Researcher: How does a small helical binder grip a surface where tryptophan and proline rings lie among charged side chains? It has to cover the greasy parts without stranding the charges away from water. The target is a tail assembly chaperone from Phyllobacteriaceae, possibly a single domain of it.

Target sequence: MTIKLGSLAADLTKEREGEWIEPKEWPGLNPDKPLDMMPLPGVSFHVRSTNYPPYVTARQTALEDMKKDYPDDKVPPEVAARIEGQLAVEHLLLGWKGFDIEYSAQAVKTILAAEEHRVLRTMIYWCAGRVGKRQVEFVSDATKNSEAPSAGK

Starting minibinder, 69 residues: SEEERRRMREFVRRAVAFFADTDPLQVAYFLVDVGGGGPEFLRLFLEEYARYLGEDRARELERALRRLQ

In silico complex, binder last:
């Protein structure tokens, strides 16, 4: 059994242009059952990858700025929320489904910078970490050497 | 109880795997939000996180948790 080498590759187009990711469930949302997964039917996010180079650069700059402003690593929660929310809005989040508030660039700037929206930010960053991943594929003996006449790519 | 601890360990393993590819700061936000699990949940999570993802990742998570204090 042989692994298709290309199935290990990141999908750079999706990483840079975004992908719709469905969390499908989330741990600890039910306060009455905090050690359970809650299904999230209909929830999805259109996000770029956390490997997206403008995000990587902006995140590094933000971390350096925070070290200068807060050398003890004691960043106020509202400051941290604003920075993480701004990074997500500017570089990662492109759309969402499954909420009572429709996605709009204006709405998400306020929502994602708000201290109380920790769960929403975490969901977005979770989805962004999963963009562009492929399923590992194997070549069966029957399919080896079969693609000589294939036209497209 | 022993049953509660067993269920907590099972959930911890699942949650660590669920967040395996997630930036430690965001995992720290999850842990603060699920704080109803208490100090034992946090301890078990950090143990499993270190076992599954390595000590360097666990140190990053601990640093992130301190920032949220």

Modeller: None of these binders has been made or assayed, so all structures and outcomes are computed. Each variant is built on the best design so far and compared with it.

Researcher: What does F18Y+T22V do, in the binder's first helix and the following loop?

Modeller: It ranks far lower. Binder F18 lies against the target's E25, W26, P27, M37 and W126. Tyrosine keeps most of that and hydrogen-bonds to the backbone of target P23 and E25, while valine, like threonine, touches target W126. Removing water from the new hydroxyl may cost more than those bonds repay, but neither mutation is isolated.

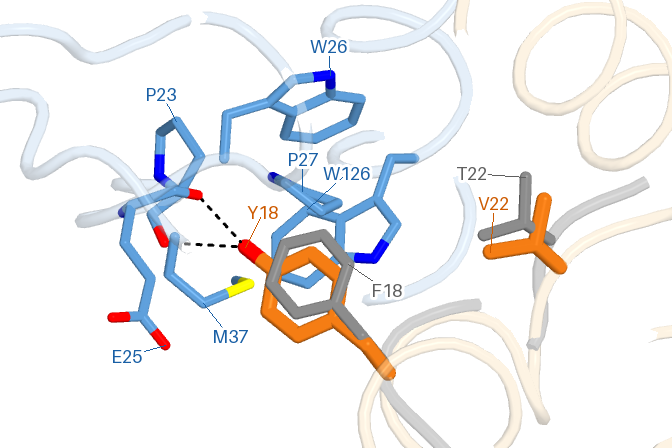
F18Y+T22V, with old side chains gray, new ones orange, and target residues including P23, E25 and W126 blue. Each close-up shows one of several predicted models, with close polar atoms joined by dashes; the text counts only contacts that most of the models share.

Researcher: And F18N+Y29L?

Modeller: A large predicted loss, with no reliable placement of the binder. Its F18 ring is gone, as is the second-helix Y29 ring that rests on target R118. Lost aromatic surface is a plausible cause.

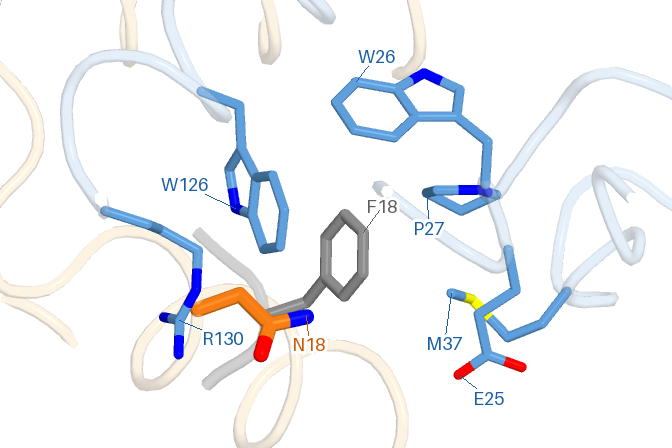
F18N beside the target's E25, W26, P27, M37 and W126.

Researcher: What about F30L+R67M, in the second and fourth helices?

Modeller: That comes out behind in the prediction. Binder F30 sits against target P27, whereas leucine only grazes target W26, V119 and T122. Methionine gives up arginine's salt bridge to target D73, though it touches target M66 and D73 and forms backbone hydrogen bonds with D73 and V75. Those additions apparently fail to compensate.

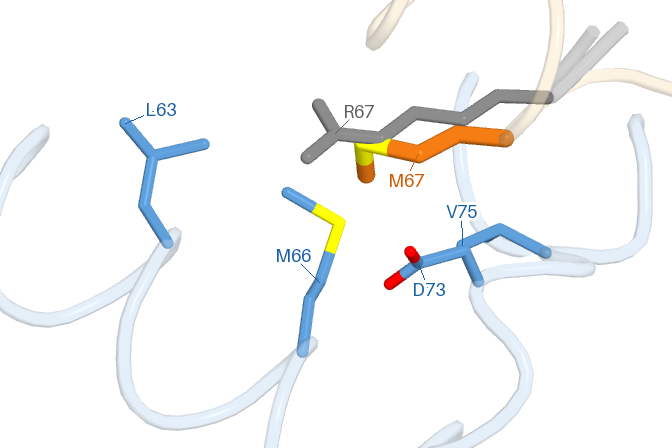
R67M with the target's L63, M66, D73 and V75.

Researcher: How does F19V+R67H fare?

Modeller: The modelled interface deteriorates sharply. F19, on the binder's first helix, meets target W26, P27 and W126, but the short valine scarcely reaches W126. Histidine stays beside target D73 without the salt bridge. Elsewhere, binder V34 gains target P27 and binder F11 loses target D36.

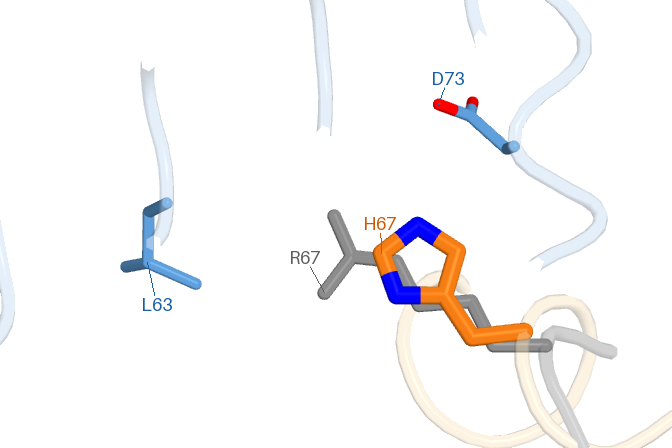
R67H near the target's L63 and D73.

Researcher: What happens with F11L+F18Y, both in the first helix?

Modeller: It is computed to be strongly unfavorable. Binder F11 spans target P27, L35 and D36, while leucine keeps only L35. Binder Y18 adds hydrogen bonds involving target E25 and R130. Both variants containing F18Y do badly, which casts suspicion on the hydroxyl, although each carries another mutation.

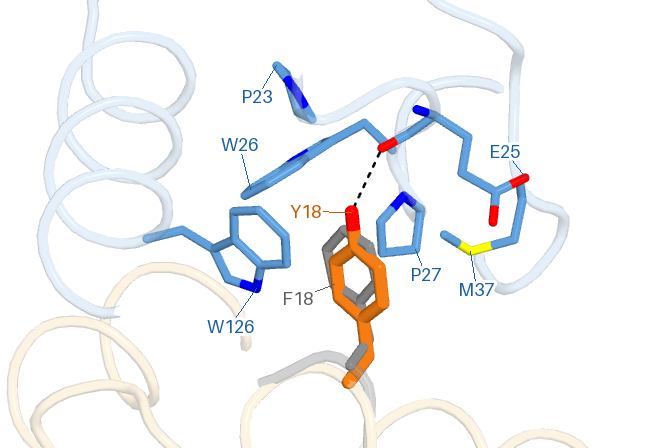
F18Y among the target's E25, W26, P27, M37 and W126.

Researcher: And F19V+Q26N?

Modeller: This variant ranks much lower. Valine again leaves target W26 and P27. On the binder's second helix, asparagine keeps glutamine's contact with target Y125 but loses the hydrogen bond to target T122, presumably because it is a carbon shorter. Binder F11 also slips off target D36.

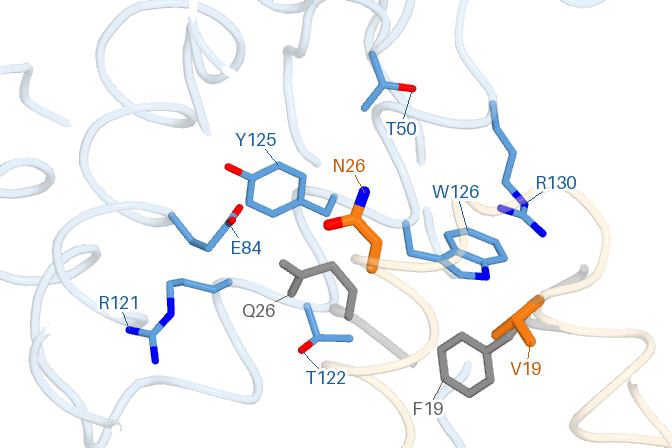
F19V+Q26N with target residues including T122, Y125, W126 and R130.

Researcher: What comes of Q26L+D33Y, both in the second helix?

Modeller: A predicted loss. Leucine still touches target Y125 but cannot hydrogen-bond to T122. Tyrosine leans on target R118, where aspartate forms a salt bridge. Polar pairings give way to simple packing, and a new contact between binder V34 and target V119 seems insufficient to offset that.

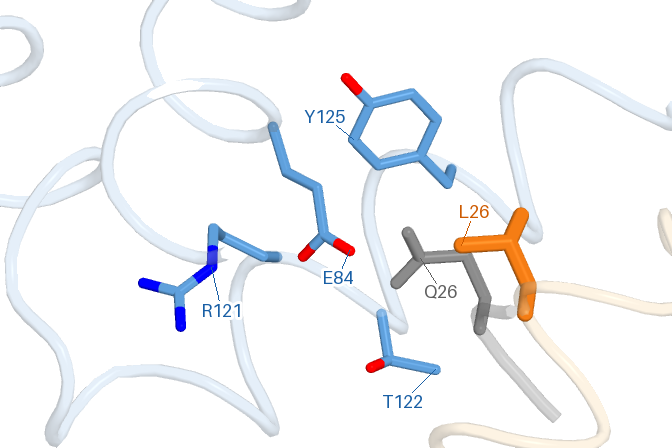
Q26L beside the target's E84, R121, T122 and Y125.

Researcher: How about R14H+D33L?

Modeller: It falls far behind in the prediction. Binder R14, in the first helix, pairs with target E25 and touches M37, but histidine keeps only M37. Leucine exchanges the salt bridge to target R118 for contact with V119. The binder shifts, losing its Q26 bond to target T122 and its F11 contact with target D36, so the charge pairs may help hold it in register.

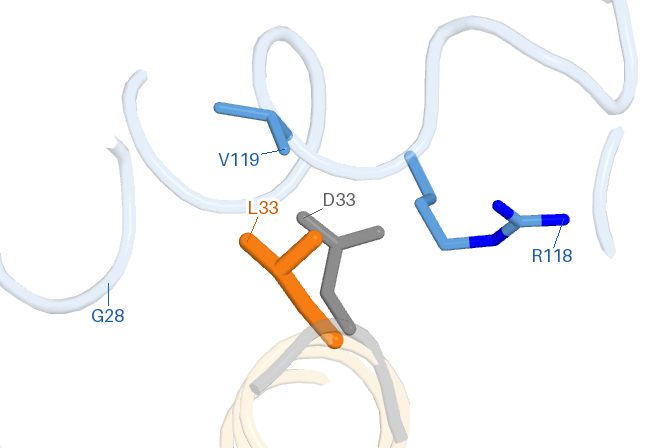
D33L with the target's G28, R118 and V119.

Researcher: What does R14Q+F18L give?

Modeller: A steep predicted loss, and the bound arrangement becomes uncertain. Glutamine has no charge to offer target E25, and leucine lacks the broad ring that lies against target W26 and W126. Either change could be responsible.

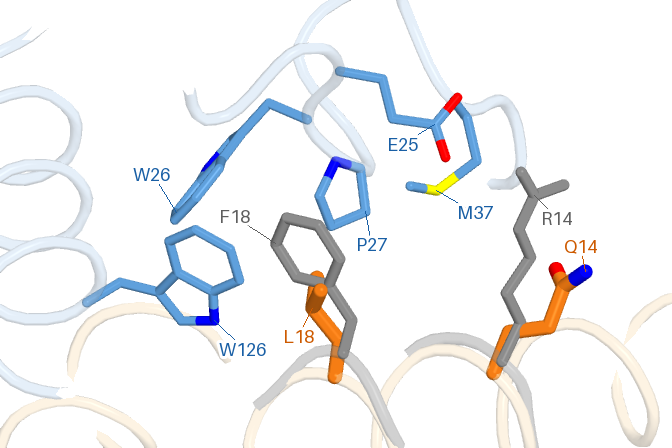
R14Q+F18L near the target's E25, W26, P27, M37 and W126.

Researcher: And F11Y+D21E?

Modeller: It ranks lower. Tyrosine keeps target P27 and L35, loses D36, and hydrogen-bonds to the target backbone at G28 and P34. In the binder's loop, glutamate retains aspartate's salt bridge to target K133 and adds R130. The contacts look richer, so they do not readily explain the result.

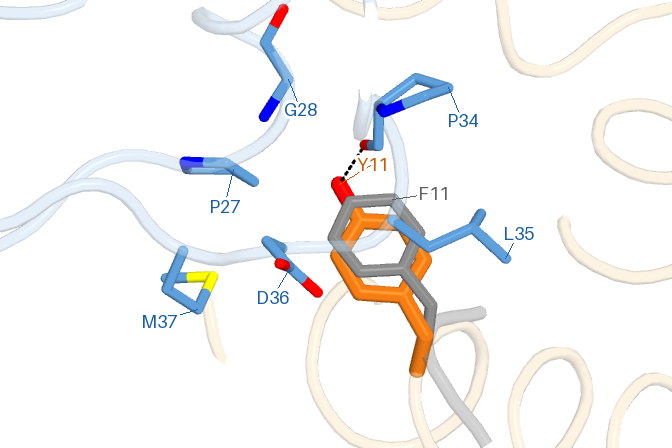
F11Y among the target's P27, G28, P34, L35 and D36.

Researcher: Where does R14N+F19Y land?

Modeller: Far behind in the prediction, without a trustworthy pose. Asparagine cannot replace the salt bridge to target E25, and tyrosine brings a hydroxyl to a ring that sits against target W26, P27 and W126. Both are plausible penalties.

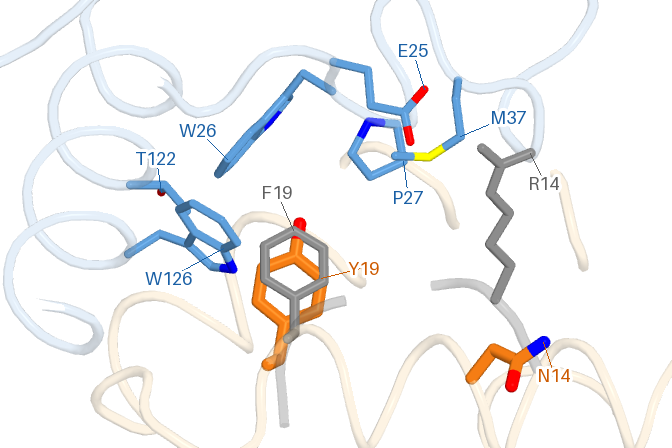
R14N+F19Y with the target's E25, W26, P27, M37 and W126.

Researcher: What is the effect of F11N+R67K?

Modeller: The modelled interface deteriorates greatly. The small, polar asparagine reaches target L35 but loses P27 and D36. Lysine touches target D73 without arginine's salt bridge, a reminder that keeping a charge does not guarantee keeping its pairing.

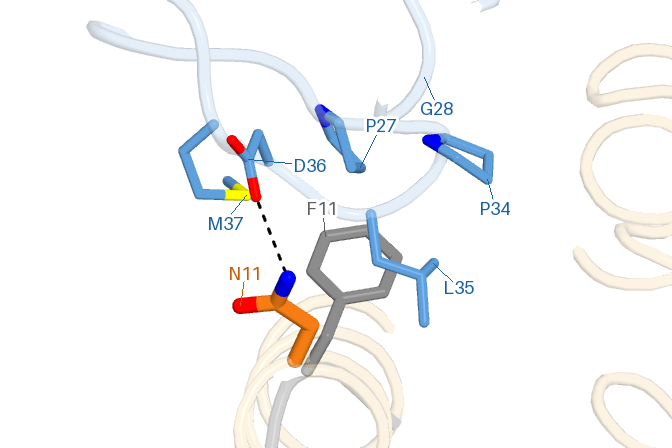
F11N beside the target's P27, L35 and D36.

Researcher: And F19L+D33A?

Modeller: That is computed to be highly unfavorable, and no dependable binding geometry emerges. Leucine is greasy but offers no flat face to the target's tryptophans, while alanine removes the charge partner of target R118. Their shares of the loss cannot be separated.

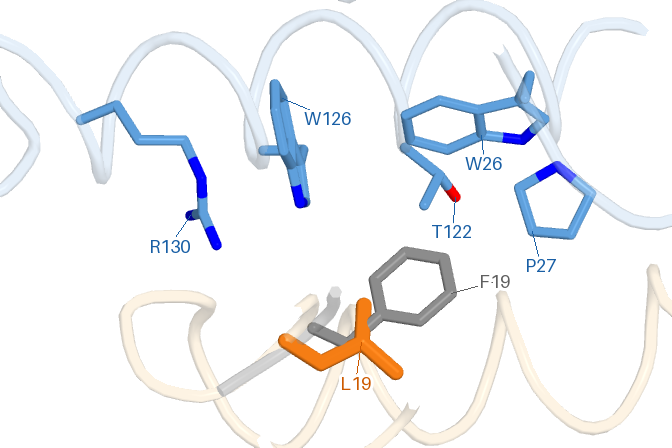
F19L near the target's W26, P27 and W126.

Researcher: How does R14K+F19A compare?

Modeller: It ranks far lower, with the binder's position unresolved. Lysine could in principle still pair with target E25, but alanine removes the whole ring from beside target W26, P27 and W126. Every variant replacing binder F19 does very poorly, suggesting that the ring matters, though it is never changed alone.

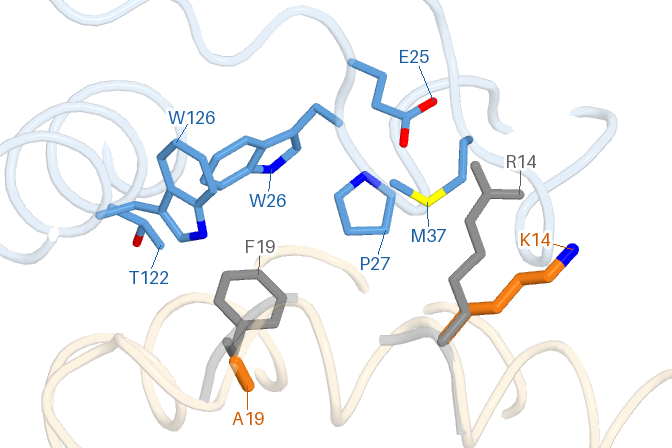
R14K+F19A overlaid on the earlier pose, with the target's E25, W26, P27 and W126.

Researcher: What about L25Y+V34Q, in the second helix?

Modeller: A predicted gain, so both mutations are carried forward. Leucine touches target E84, whereas tyrosine finds no stable partner. Valine only brushes target P27, G28 and P34, while the longer glutamine settles against G28. Binder R67 also gains a salt bridge to target E84. These new contacts may contribute, but neither mutation can claim the credit alone.

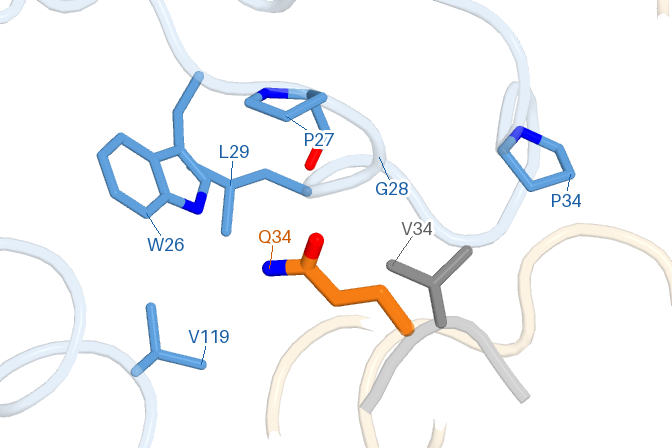
V34Q among target residues including P27, G28 and P34.

Researcher: And F30W+G37L, along the same helix?

Modeller: The modelled interface improves, making this the best design so far. Tryptophan preserves the packing against target P27 and hydrogen-bonds to its backbone, something an indole NH can do and a phenyl ring cannot. Where glycine makes no lasting contact, leucine covers target P34 and L35, although binder F41 loses L35. Both replacements seem suited to this largely nonpolar stretch.

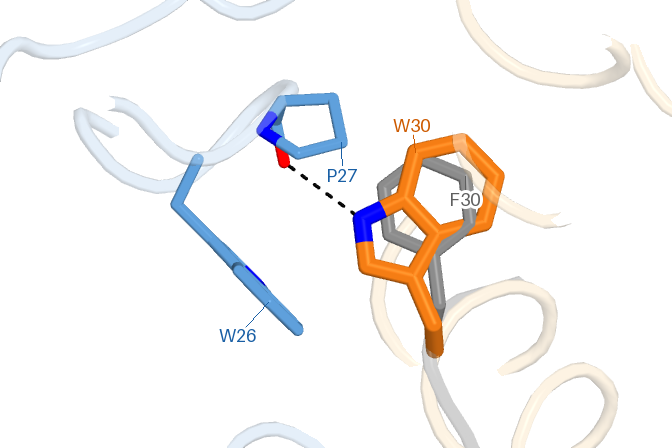
F30W beside the target's W26 and P27.

Researcher: What does D21Y+Q26W do?

Modeller: It comes out ahead in the prediction, and both mutations stay. In the preceding design, binder D21 pairs with target R130 and K133, while tyrosine simply rests on K133. Binder Q26 hydrogen-bonds to target E84 and T122, while tryptophan spreads across target E84, R121, T122 and Y125. Broader coverage may outweigh the lost polar bonds. Binder Y25 now touches and hydrogen-bonds to target E84 as binder Y29 leaves it, and binder R66 gains a backbone hydrogen bond with target K74.

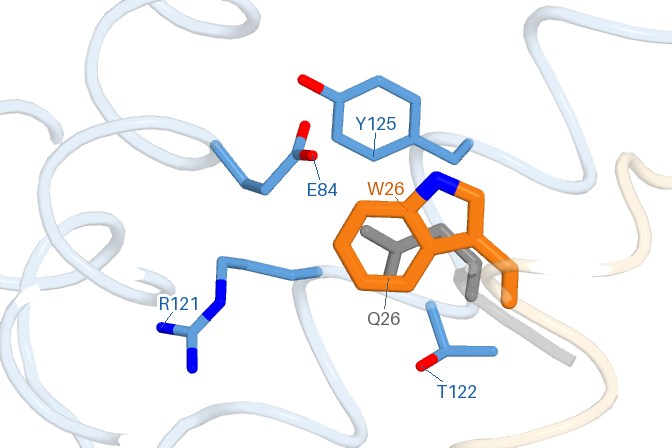
Q26W with the target's E84, R121, T122 and Y125.

Researcher: How does R7M+L37E fare?

Modeller: A large predicted loss, with no convincing docked arrangement. Binder R7, in the first helix, only skims target L35 and D36, whereas binder L37 covers target P34 and L35. Placing a carboxylate against those nonpolar residues is the likelier problem, though methionine may contribute.

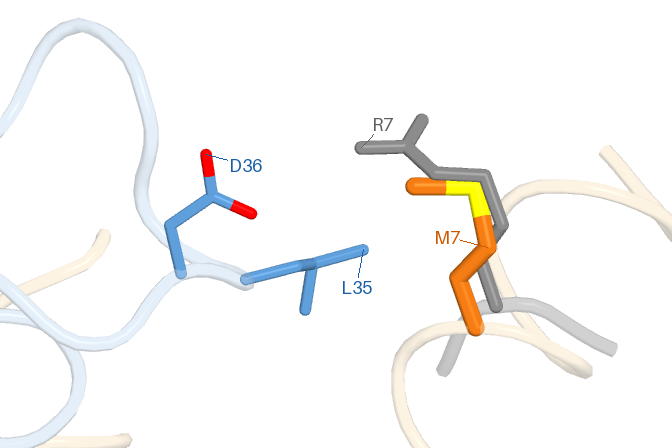
R7M overlaid on the earlier pose, near the target's L35 and D36.

Researcher: And W30L+R67A?

Modeller: It ranks much lower. Leucine loses both the packing and the hydrogen bond at target P27, and alanine hardly reaches target D73, with no salt bridge. Binder R14 also loses its pairing with target E25, binder Y25 its bond to target E84, and binder F11 its contact with target D36. New contacts from binder F18 to target R130 and binder D33 to target R118 apparently cannot compensate.

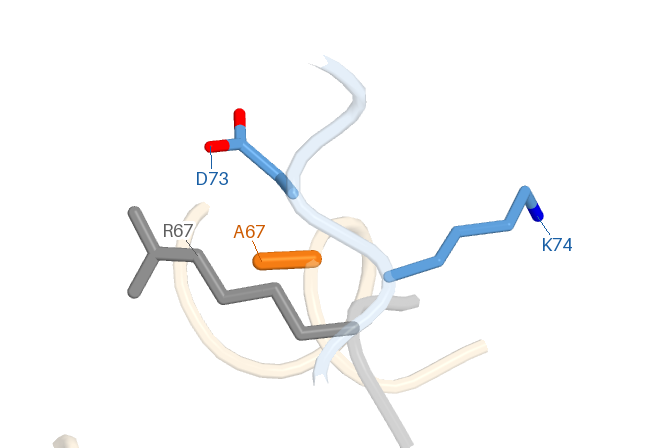
R67A beside the target's D73 and K74.

Researcher: Which design is best overall?

Modeller: The one carrying D21Y+L25Y+Q26W+F30W+V34Q+G37L. It ranks far higher than the start, and its interface is predicted with confidence.

Final sequence: SEEERRRMREFVRRAVAFFAYTDPYWVAYWLVDQGGLGPEFLRLFLEEYARYLGEDRARELERALRRLQ

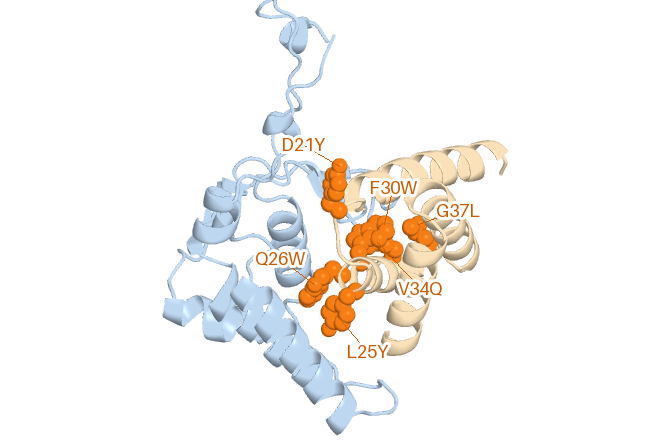
The final complex, with the target pale blue, the binder pale orange, and side chains that differ from the start as orange spheres.

Researcher: So what does this target want from a binder?

Modeller: The mutations come in pairs, so preferences at single positions are inferences. The predictions favor a first helix with phenylalanines at 11, 18 and 19, together covering the target's W26, P27, L35, M37 and W126. Around them, they favor matched charges: binder R14 with target E25, binder D33 with target R118, and binder R67 with target D73.

On the binder's second helix, they favor bulk: tryptophan at 26 over target T122 and Y125, tryptophan at 30 against target P27, and leucine at 37 on target P34 and L35. Binder Y21, Y25 and Q34 accompany the gains, with less certain roles.

They disfavor shrinking those aromatic residues, adding hydroxyls to the first-helix phenylalanines, breaking the flanking salt bridges, or putting an acid at binder position 37. Extra hydrogen bonds alone are no assurance of a predicted gain.